# Fitting a nanobody to the helices of an N-acetyltransferase

How does a binder cover a patch where greasy side chains lie beside positive charges? Nonpolar groups tend to favor burial, while a lysine pays a price for leaving water unless it finds a polar partner. A nanobody faces this problem on an N-acetyltransferase from Nitrososphaerota. All structures here are computer models, and the outcomes are predictions drawn from them rather than measurements.

Target sequence: MKNDEIFVKLRSVKKSDCIFLYDLLKERDPRANISHKKMPSFAQHVKFVMSKPYSKWYIIETFKNAVGSIYLTKDNEIGIFIKKDLHGKGIASLAINLLMKKHPRFRYLANVNPKNKKSIQFFKNQKFHLIQHTYELEK

Starting nanobody: QVQLQESGGGLVQAGGSLRLSCAASGSIASNDIVGWYRQAPGKQREFVAISLLTITDYAGSVKGRFTISRDNAKNTVYLQMNSLEPEDTAVYYCNVLTDDADYWGQGTQVTVSA

Backbone model:
Amino acid sequence: MKNDEIFVKLRSVKKSDCIFLYDLLKERDPRANISHKKMPSFAQHVKFVMSKPYSKWYIIETFKNAVGSIYLTKDNEIGIFIKKDLHGKGIASLAINLLMKKHPRFRYLANVNPKNKKSIQFFKNQKFHLIQHTYELEK
Amino acid sequence: QVQLQESGGGLVQAGGSLRLSCAASGSIASNDIVGWYRQAPGKQREFVAISLLTITDYAGSVKGRFTISRDNAKNTVYLQMNSLEPEDTAVYYCNVLTDDADYWGQGTQVTVSA
């Protein structure tokens, strides 16, 4: 065992995390987004965070540094986002395993934009499999 | 428990300026979210300005004219309102959002005459 393994901790989102979560949202490739087409204002973002929209919502930390976010919806849907410069280091795998250990469920879901090839491969590696396609008609 | 008291409202001619103050009875932490909202007669309360740490945001109708600031040592939040227009006439409310609760002031009337 190597002494330089990454330690990952989950802590609950607080109102002071609005800035980190906003910066994390700004980093996302627009192709990774499912629900919206443009960046919300900071005021809209604060309102969303404070509405407690998810069943569980955590900041992912390594050695006291915020590195990402993970959530579990009331419908057992997992969302996970890691700071761009920290991709490829196994942080997402550690975080999802901690979430599932803390909150056992009969099954978990993940909604992934079909253009987000990295997320598709990540969830396949976590033994998720495709169960549906969702088609949108927008007027 | 925090109580908020707005002051600095009044009557001003269009093009004028006012500075609103919001005094808190308890400590405002540096990471508390502070804001200003307003309600004109017959309308819904609307967002004016918000601040968290170094980030501020404003309603489009006031951007460039209004500035939110705070002095945490004095437990006071400010709204500097410049280039006032009759459409800015409203009751202005201070808001402080802590980890525990969402606090609102009683409001201060701002009236902008043509």

Residues are numbered sequentially along each chain, without an antibody numbering scheme.

The site is mostly helical. On one stretch, the target's Lys15 meets the binder's Asn31 and Asp32 in CDR1 and Asp99 in CDR3. The binder's CDR2 lies across the target's Ile19, Phe42, Ala43 and Val46, while its CDR3 also reaches the target's Met50. The starting nanobody serves as the best design so far until another outranks it.

## CDR2 and the neighboring loops

What does L53P do in CDR2? The design ranks lower than the start. The binder's Leu53 originally rests against the target's Ile19, but with proline the complex has no reliable arrangement, so the new contacts are unknown. Proline has a shorter reach and restricts the backbone, and either could unsettle the loop.

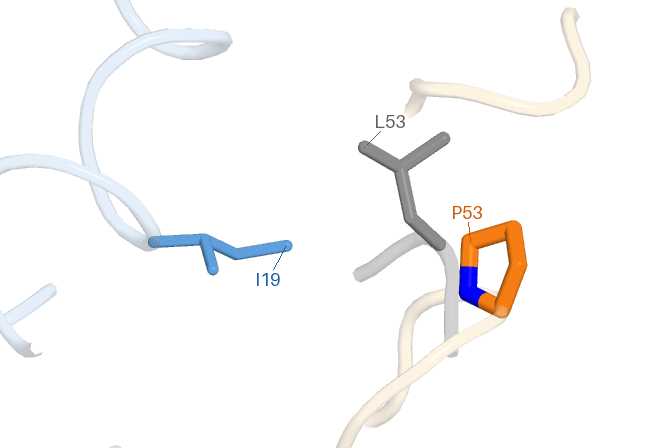
L53P is shown near the target's Ile19, with the old side chain in gray, the new one in orange and target residues in blue. Each close-up shows one of several predicted models, with close polar atoms joined by dashes; the text goes by what most predictions agree on, which may be fewer bonds.

How does the binder fare with N31Q in CDR1 and L52F in CDR2? The result is a predicted loss. In the starting binder, Asn31 makes a backbone hydrogen bond with the target's Lys15 and touches Ser16, while Leu52 lies against the target's Ile19 and Phe42. The variant cannot be placed with confidence. Both replacements add bulk and might crowd the site, but their effects cannot be separated.

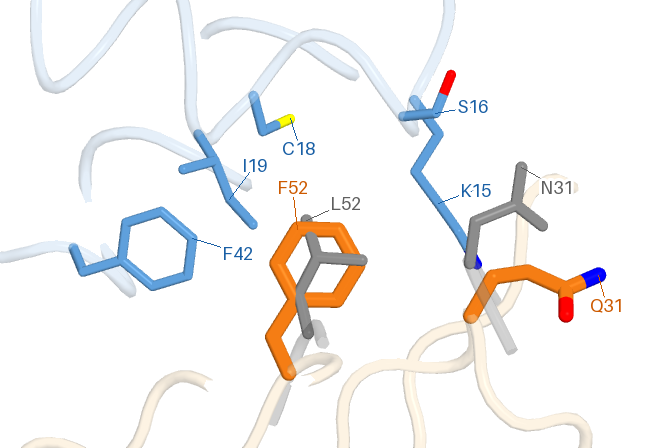
N31Q and L52F appear with the target's Lys15, Ser16, Ile19 and Phe42.

What follows from I50P in CDR2 together with L97K in CDR3? This design ranks lower. The binder's Ile50 covers the target's Ala43 and Val46, and its Leu97 meets the target's Met50; after the replacements, the binding geometry is uncertain. Proline may distort the backbone, and lysine brings a charge to a nonpolar contact, so either could be responsible.

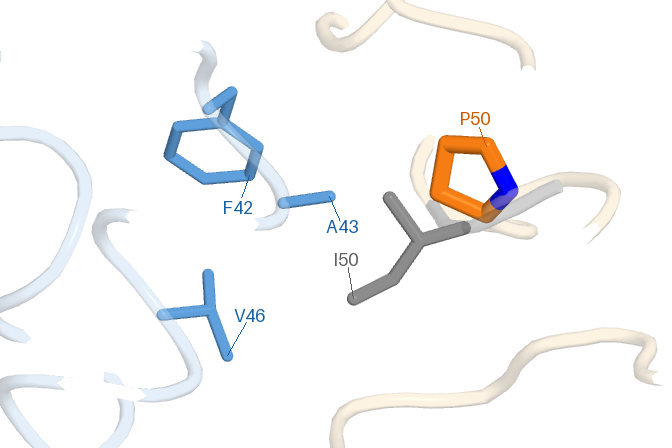
I50P, laid onto the earlier design's pose, is shown by the target's Phe42, Ala43 and Val46.

Suppose the replacements are D57G in CDR2 and L97F in CDR3: what then? The modelled interface deteriorates, and no dependable pose emerges. The binder's Asp57 normally hydrogen bonds to the backbone of the target's Phe42 and Ala43. Carboxylates suit the exposed backbone NH groups at the start of a helix, and glycine has no side chain to offer them. However, the larger ring at binder position 97 might also fit poorly against the target's Met50.

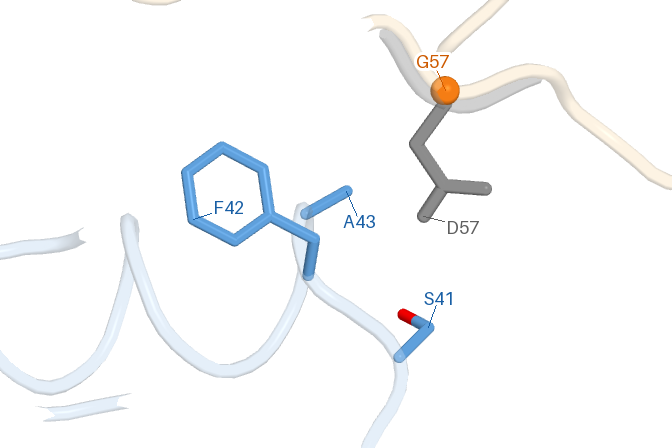
D57G, laid onto the earlier design's pose, is shown by the target's Ser41, Phe42 and Ala43.

What is the effect of I33E in CDR1? It brings a predicted loss. The binder's Ile33 touches the target's Val46, whereas the glutamate version has no trustworthy placement. Although the target's Lys15 is nearby, this position probably faces a surface too nonpolar to repay the cost of burying a charge. None of these replacements is kept.

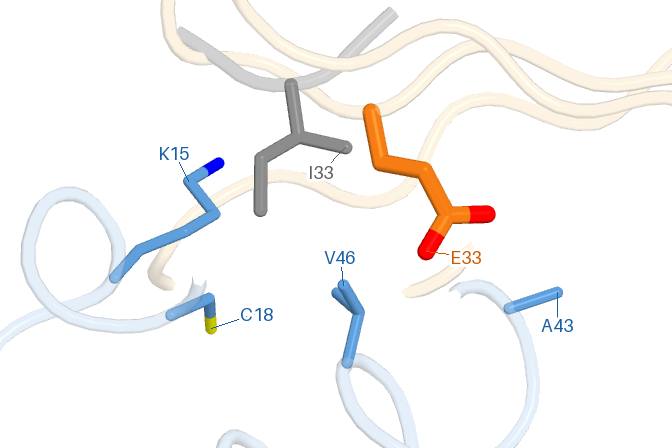
I33E is drawn among the target's Lys15, Cys18, Ala43 and Val46.

## The edges of the patch

How do N31D in CDR1 and T54S in CDR2 change things? They give a large predicted gain, making this the best design so far. The binder's Asp31 forms a salt bridge with the target's Lys15, in place of the asparagine's hydrogen bond and its contact with Ser16. Elsewhere, the binder's Ile33 reaches the target's Met50, and its Asp99 gains a contact with Lys14 and a hydrogen bond to the backbone of Lys15.

Binder position 54 makes no lasting contact as either threonine or serine. The new charge pair is therefore the likelier explanation, though the two replacements arrive together and both are carried forward.

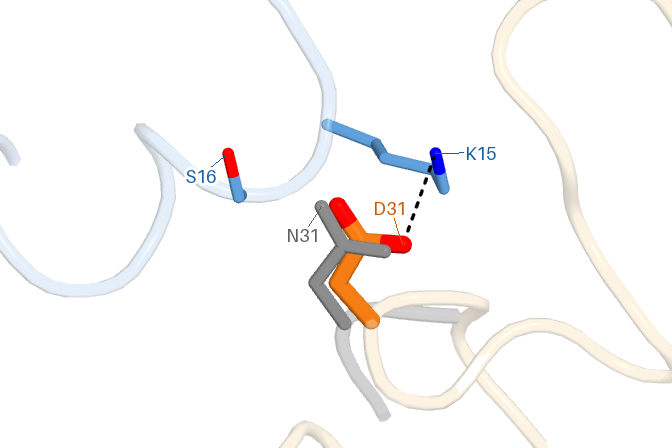
N31D is shown beside the target's Lys15 and Ser16.

Where does I55V in CDR2 leave the design? It ranks higher and becomes the best design so far. Valine is one carbon smaller than isoleucine, yet it keeps the contacts with the target's Ile19 and Phe42. The binder's Asp31 now also nestles against the target's Lys15, and its Leu52 reaches Ser16. The smaller side chain may let the neighboring loops settle closer.

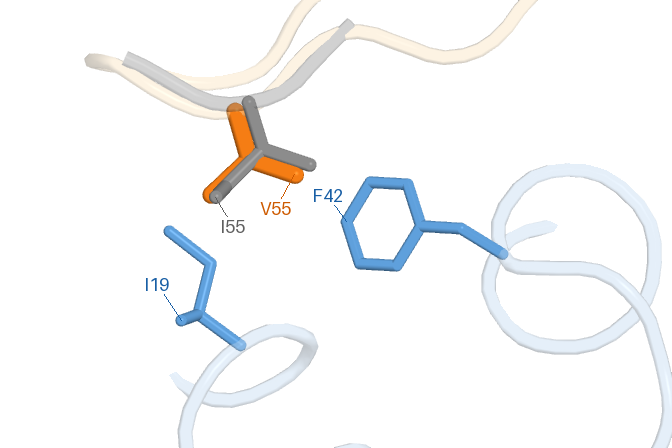
I55V is shown next to the target's Ile19 and Phe42.

## Across the helical face

What happens with I50K in CDR2 and L97Y in CDR3? A large predicted loss follows. The binder's Ile50 and Leu97 supply nonpolar contacts to the target's Ala43, Val46 and Met50, and the variant lacks a convincing pose. A charge over the helix, a bulky ring beside the methionine, or both could account for this.

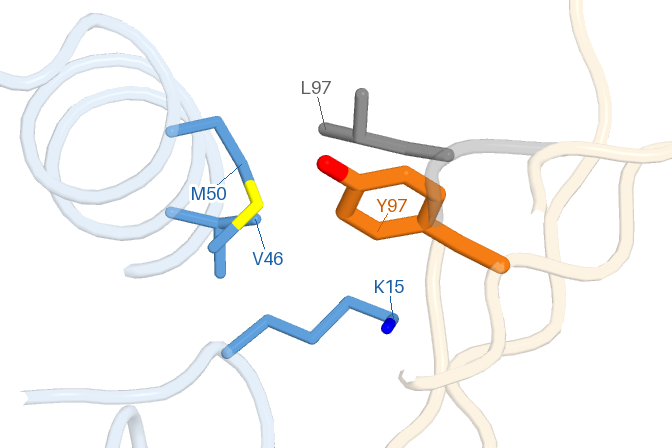
L97Y appears with the target's Lys15, Val46 and Met50.

How does the interface respond to D32E in CDR1 and T98S in CDR3? The design ranks far lower. The binder's Glu32 still touches the target's Lys15 but loses the salt bridge that aspartate makes, and its Asp31 no longer fits closely against that lysine. Binder position 98 only grazes the target's Lys15 and Met50 in either form. Glutamate's extra carbon may put the charge in the wrong place, although a contribution from the serine cannot be excluded.

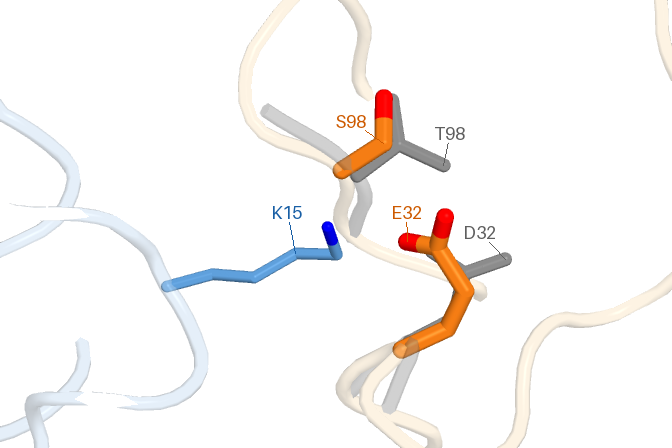
D32E and T98S are drawn around the target's Lys15.

What comes of pairing I33Y in CDR1 with I50M in CDR2? The modelled interface deteriorates. The binder's Tyr33 keeps the target's Val46 but trades Met50 for Lys47, while the methionine at binder position 50 leaves the target's Ala43 and Val46 for Phe42.

The changes spread. The binder's Leu52 moves from the target's Ser16 and Ile19 to Val46, and its Asp57 loses its packing against Phe42. The binder's Leu53 gains the target's Ser16, and its Asn95 hydrogen bonds to the target's Lys47. Apparently these new contacts do not make up for the disturbed fit.

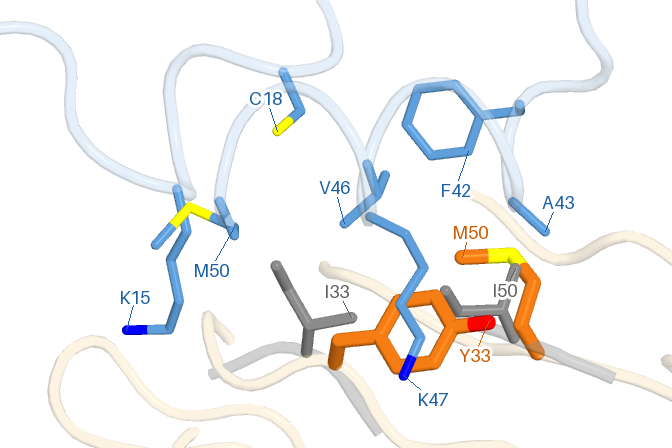
I33Y and I50M are shown with the target's Phe42, Ala43, Val46, Lys47 and Met50.

And what of I33V in CDR1 with L53I in CDR2? The predicted loss is large. The binder's shorter Val33 retains the target's Val46 but no longer reaches Met50. Its Ile53 keeps the target's Ile19 and adds Ser16, while its Asp57 loses the hydrogen bond to the backbone of Ala43. Small changes in shape seem to travel across this interface, though neither replacement can be singled out.

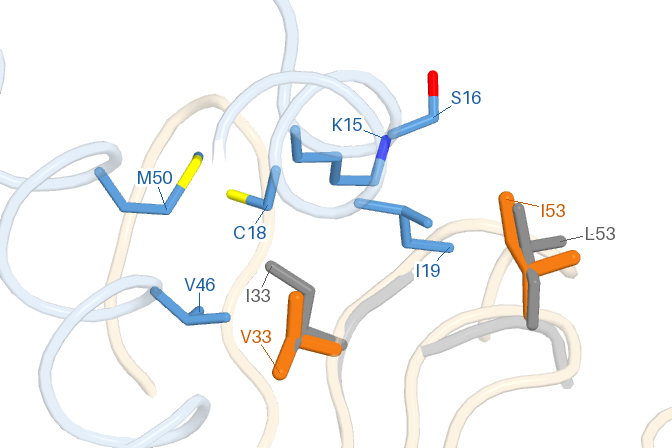
I33V and L53I appear with the target's Ser16, Ile19, Val46 and Met50.

What do I50L in CDR2 and D102E in CDR3 produce? The modelled interface improves, and both replacements enter the best design so far. The binder's Leu50 holds on to the target's Ala43 and Val46 and adds Phe42. Leucine branches farther from the backbone than isoleucine, which may help it span all this surface. Binder position 102 has no persistent target contact before or after, so leucine is the more plausible cause, without being tested alone.

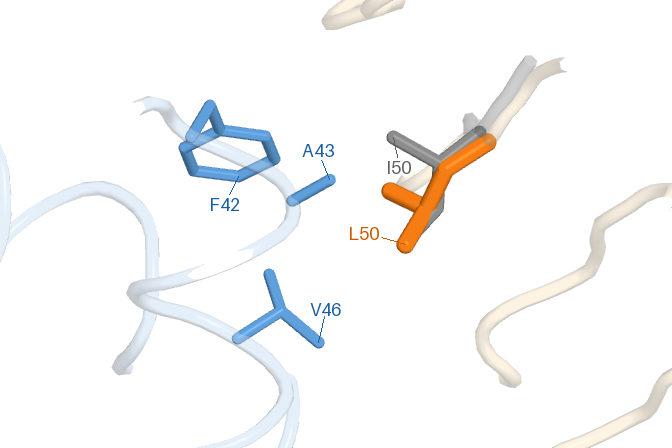
I50L is shown against the target's Phe42, Ala43 and Val46.

## Around the target's Lys15 and Val46

How does D99R in CDR3 fare? The design ranks far lower. The binder's Asp99 touches the target's Lys14 and Lys15, forming both a salt bridge and a backbone hydrogen bond with the latter. With arginine, the model cannot settle on a reliable complex. A long, positive side chain probably removes the attraction and adds repulsion from the lysines.

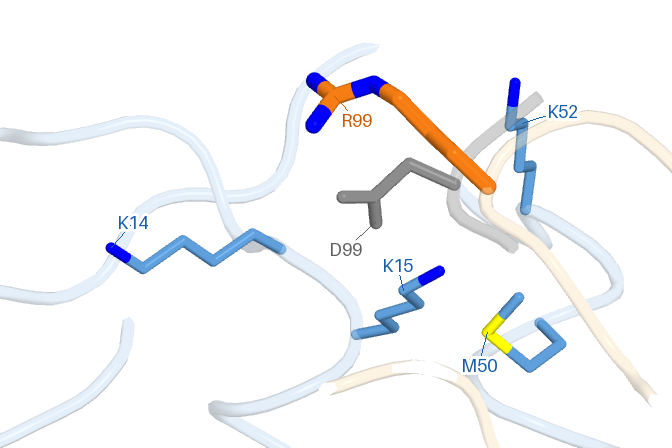
D99R is drawn with the target's Lys14, Lys15, Met50 and Lys52.

What results from L50I in CDR2 combined with T98S in CDR3? There is a predicted loss. Back as isoleucine, binder position 50 keeps the target's Ala43 and Val46 but gives up Phe42, while position 98 remains at the fringe of the interface. The binder's Ile33 also loses contact with the target's Lys15, and its Asp99 with Lys14. This agrees with a preference for leucine, but serine at 98 features in both losing designs that test it and may carry its own cost.

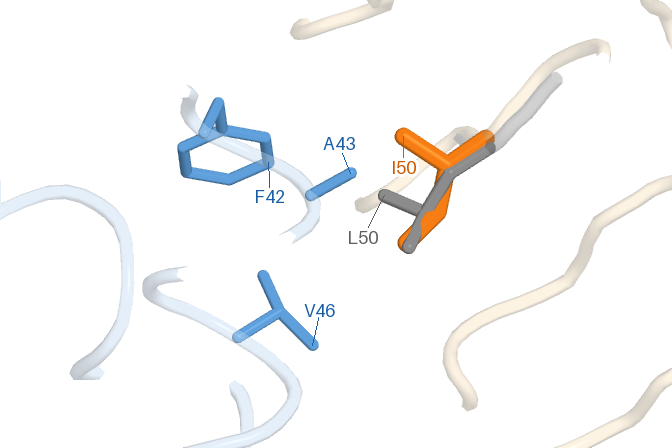
L50I is shown beside the target's Phe42, Ala43 and Val46.

What does D31L do in CDR1? The modelled interface deteriorates sharply. The binder's Leu31 touches the target's Lys15 and Ser16 but cannot form a salt bridge. The binder's Ile33, Leu52 and Asp99 also lose their contacts with the target's Lys15, Ser16 and Lys14, respectively. Since this replacement stands alone, it shows that aspartate matters here, most likely through its charge.

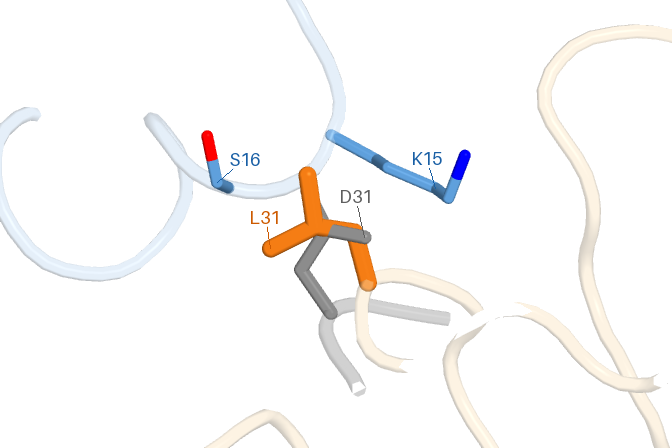
D31L appears next to the target's Lys15 and Ser16.

How does the design respond to L50Y in CDR2? It suffers a large predicted loss. The binder's Leu50 fits against the target's Phe42, Ala43 and Val46, but the tyrosine variant has no credible pose. A rigid ring with a polar tip is probably too much for this space.

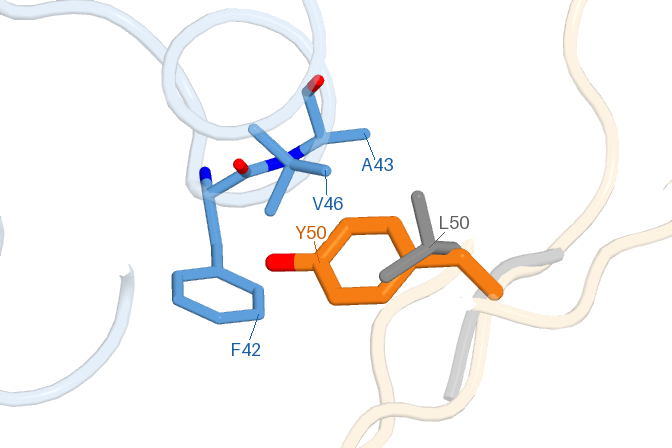
L50Y, laid onto the earlier design's pose, is shown by the target's Phe42, Ala43 and Val46.

What difference does L97I make in CDR3? The ranking is essentially unchanged, and the binder keeps Leu97. Both isomers touch the target's Met50, suggesting that this contact is indifferent to where the side chain branches.

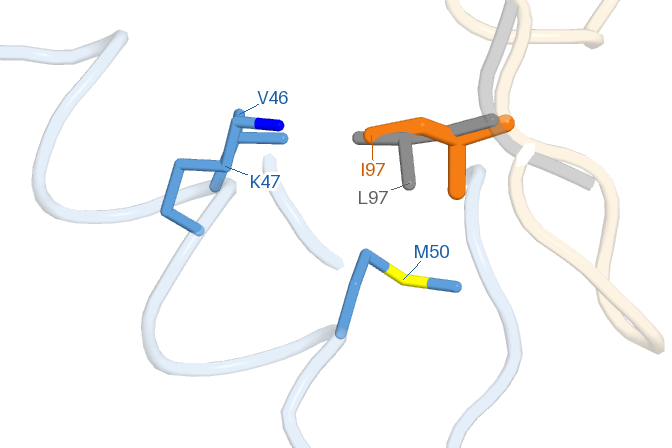
L97I is drawn with the target's Val46, Lys47 and Met50.

## The whole interface

The best design overall carries N31D, I50L, T54S, I55V and D102E. It ranks far higher than the start, and its interface is predicted with confidence.

Final nanobody: QVQLQESGGGLVQAGGSLRLSCAASGSIASDDIVGWYRQAPGKQREFVALSLLSVTDYAGSVKGRFTISRDNAKNTVYLQMNSLEPEDTAVYYCNVLTDDAEYWGQGTQVTVSA

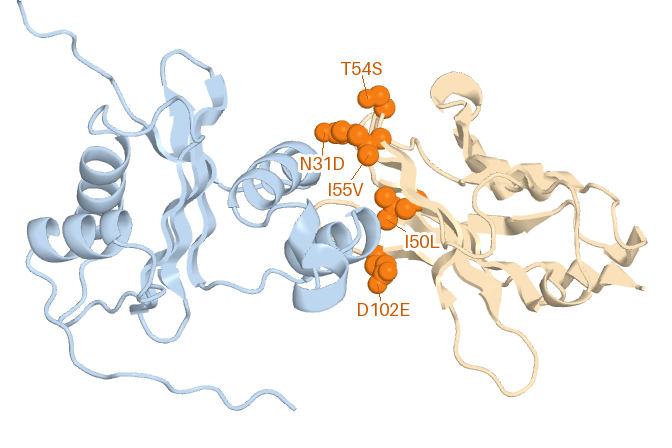
The final complex shows the target in pale blue and the binder in pale orange, with side chains that differ from the start as orange spheres.

The predictions favor a binder that surrounds the target's Lys15 with short acidic side chains: Asp31, Asp32 and Asp99. The binder's Asp57 provides another polar attachment, to the backbone of the target's Phe42 and Ala43.

Between these points, the models favor aliphatic side chains of moderate size. The binder's Ile33 spans the target's Val46 and Met50, and its Leu50 covers Phe42, Ala43 and Val46, with the framework's Phe47 also touching Ala43. The binder's Leu52, Leu53 and Val55 gather around the target's Ile19, and either leucine or isoleucine serves at binder position 97.

The single replacements argue against a positive charge at binder position 99, a nonpolar residue at 31, an acid at 33, proline at 53 and tyrosine at 50. The paired ones add more tentative warnings against lengthening Asp32, removing Asp57, resizing Ile33, or putting lysines and aromatic rings in place of the aliphatic contacts.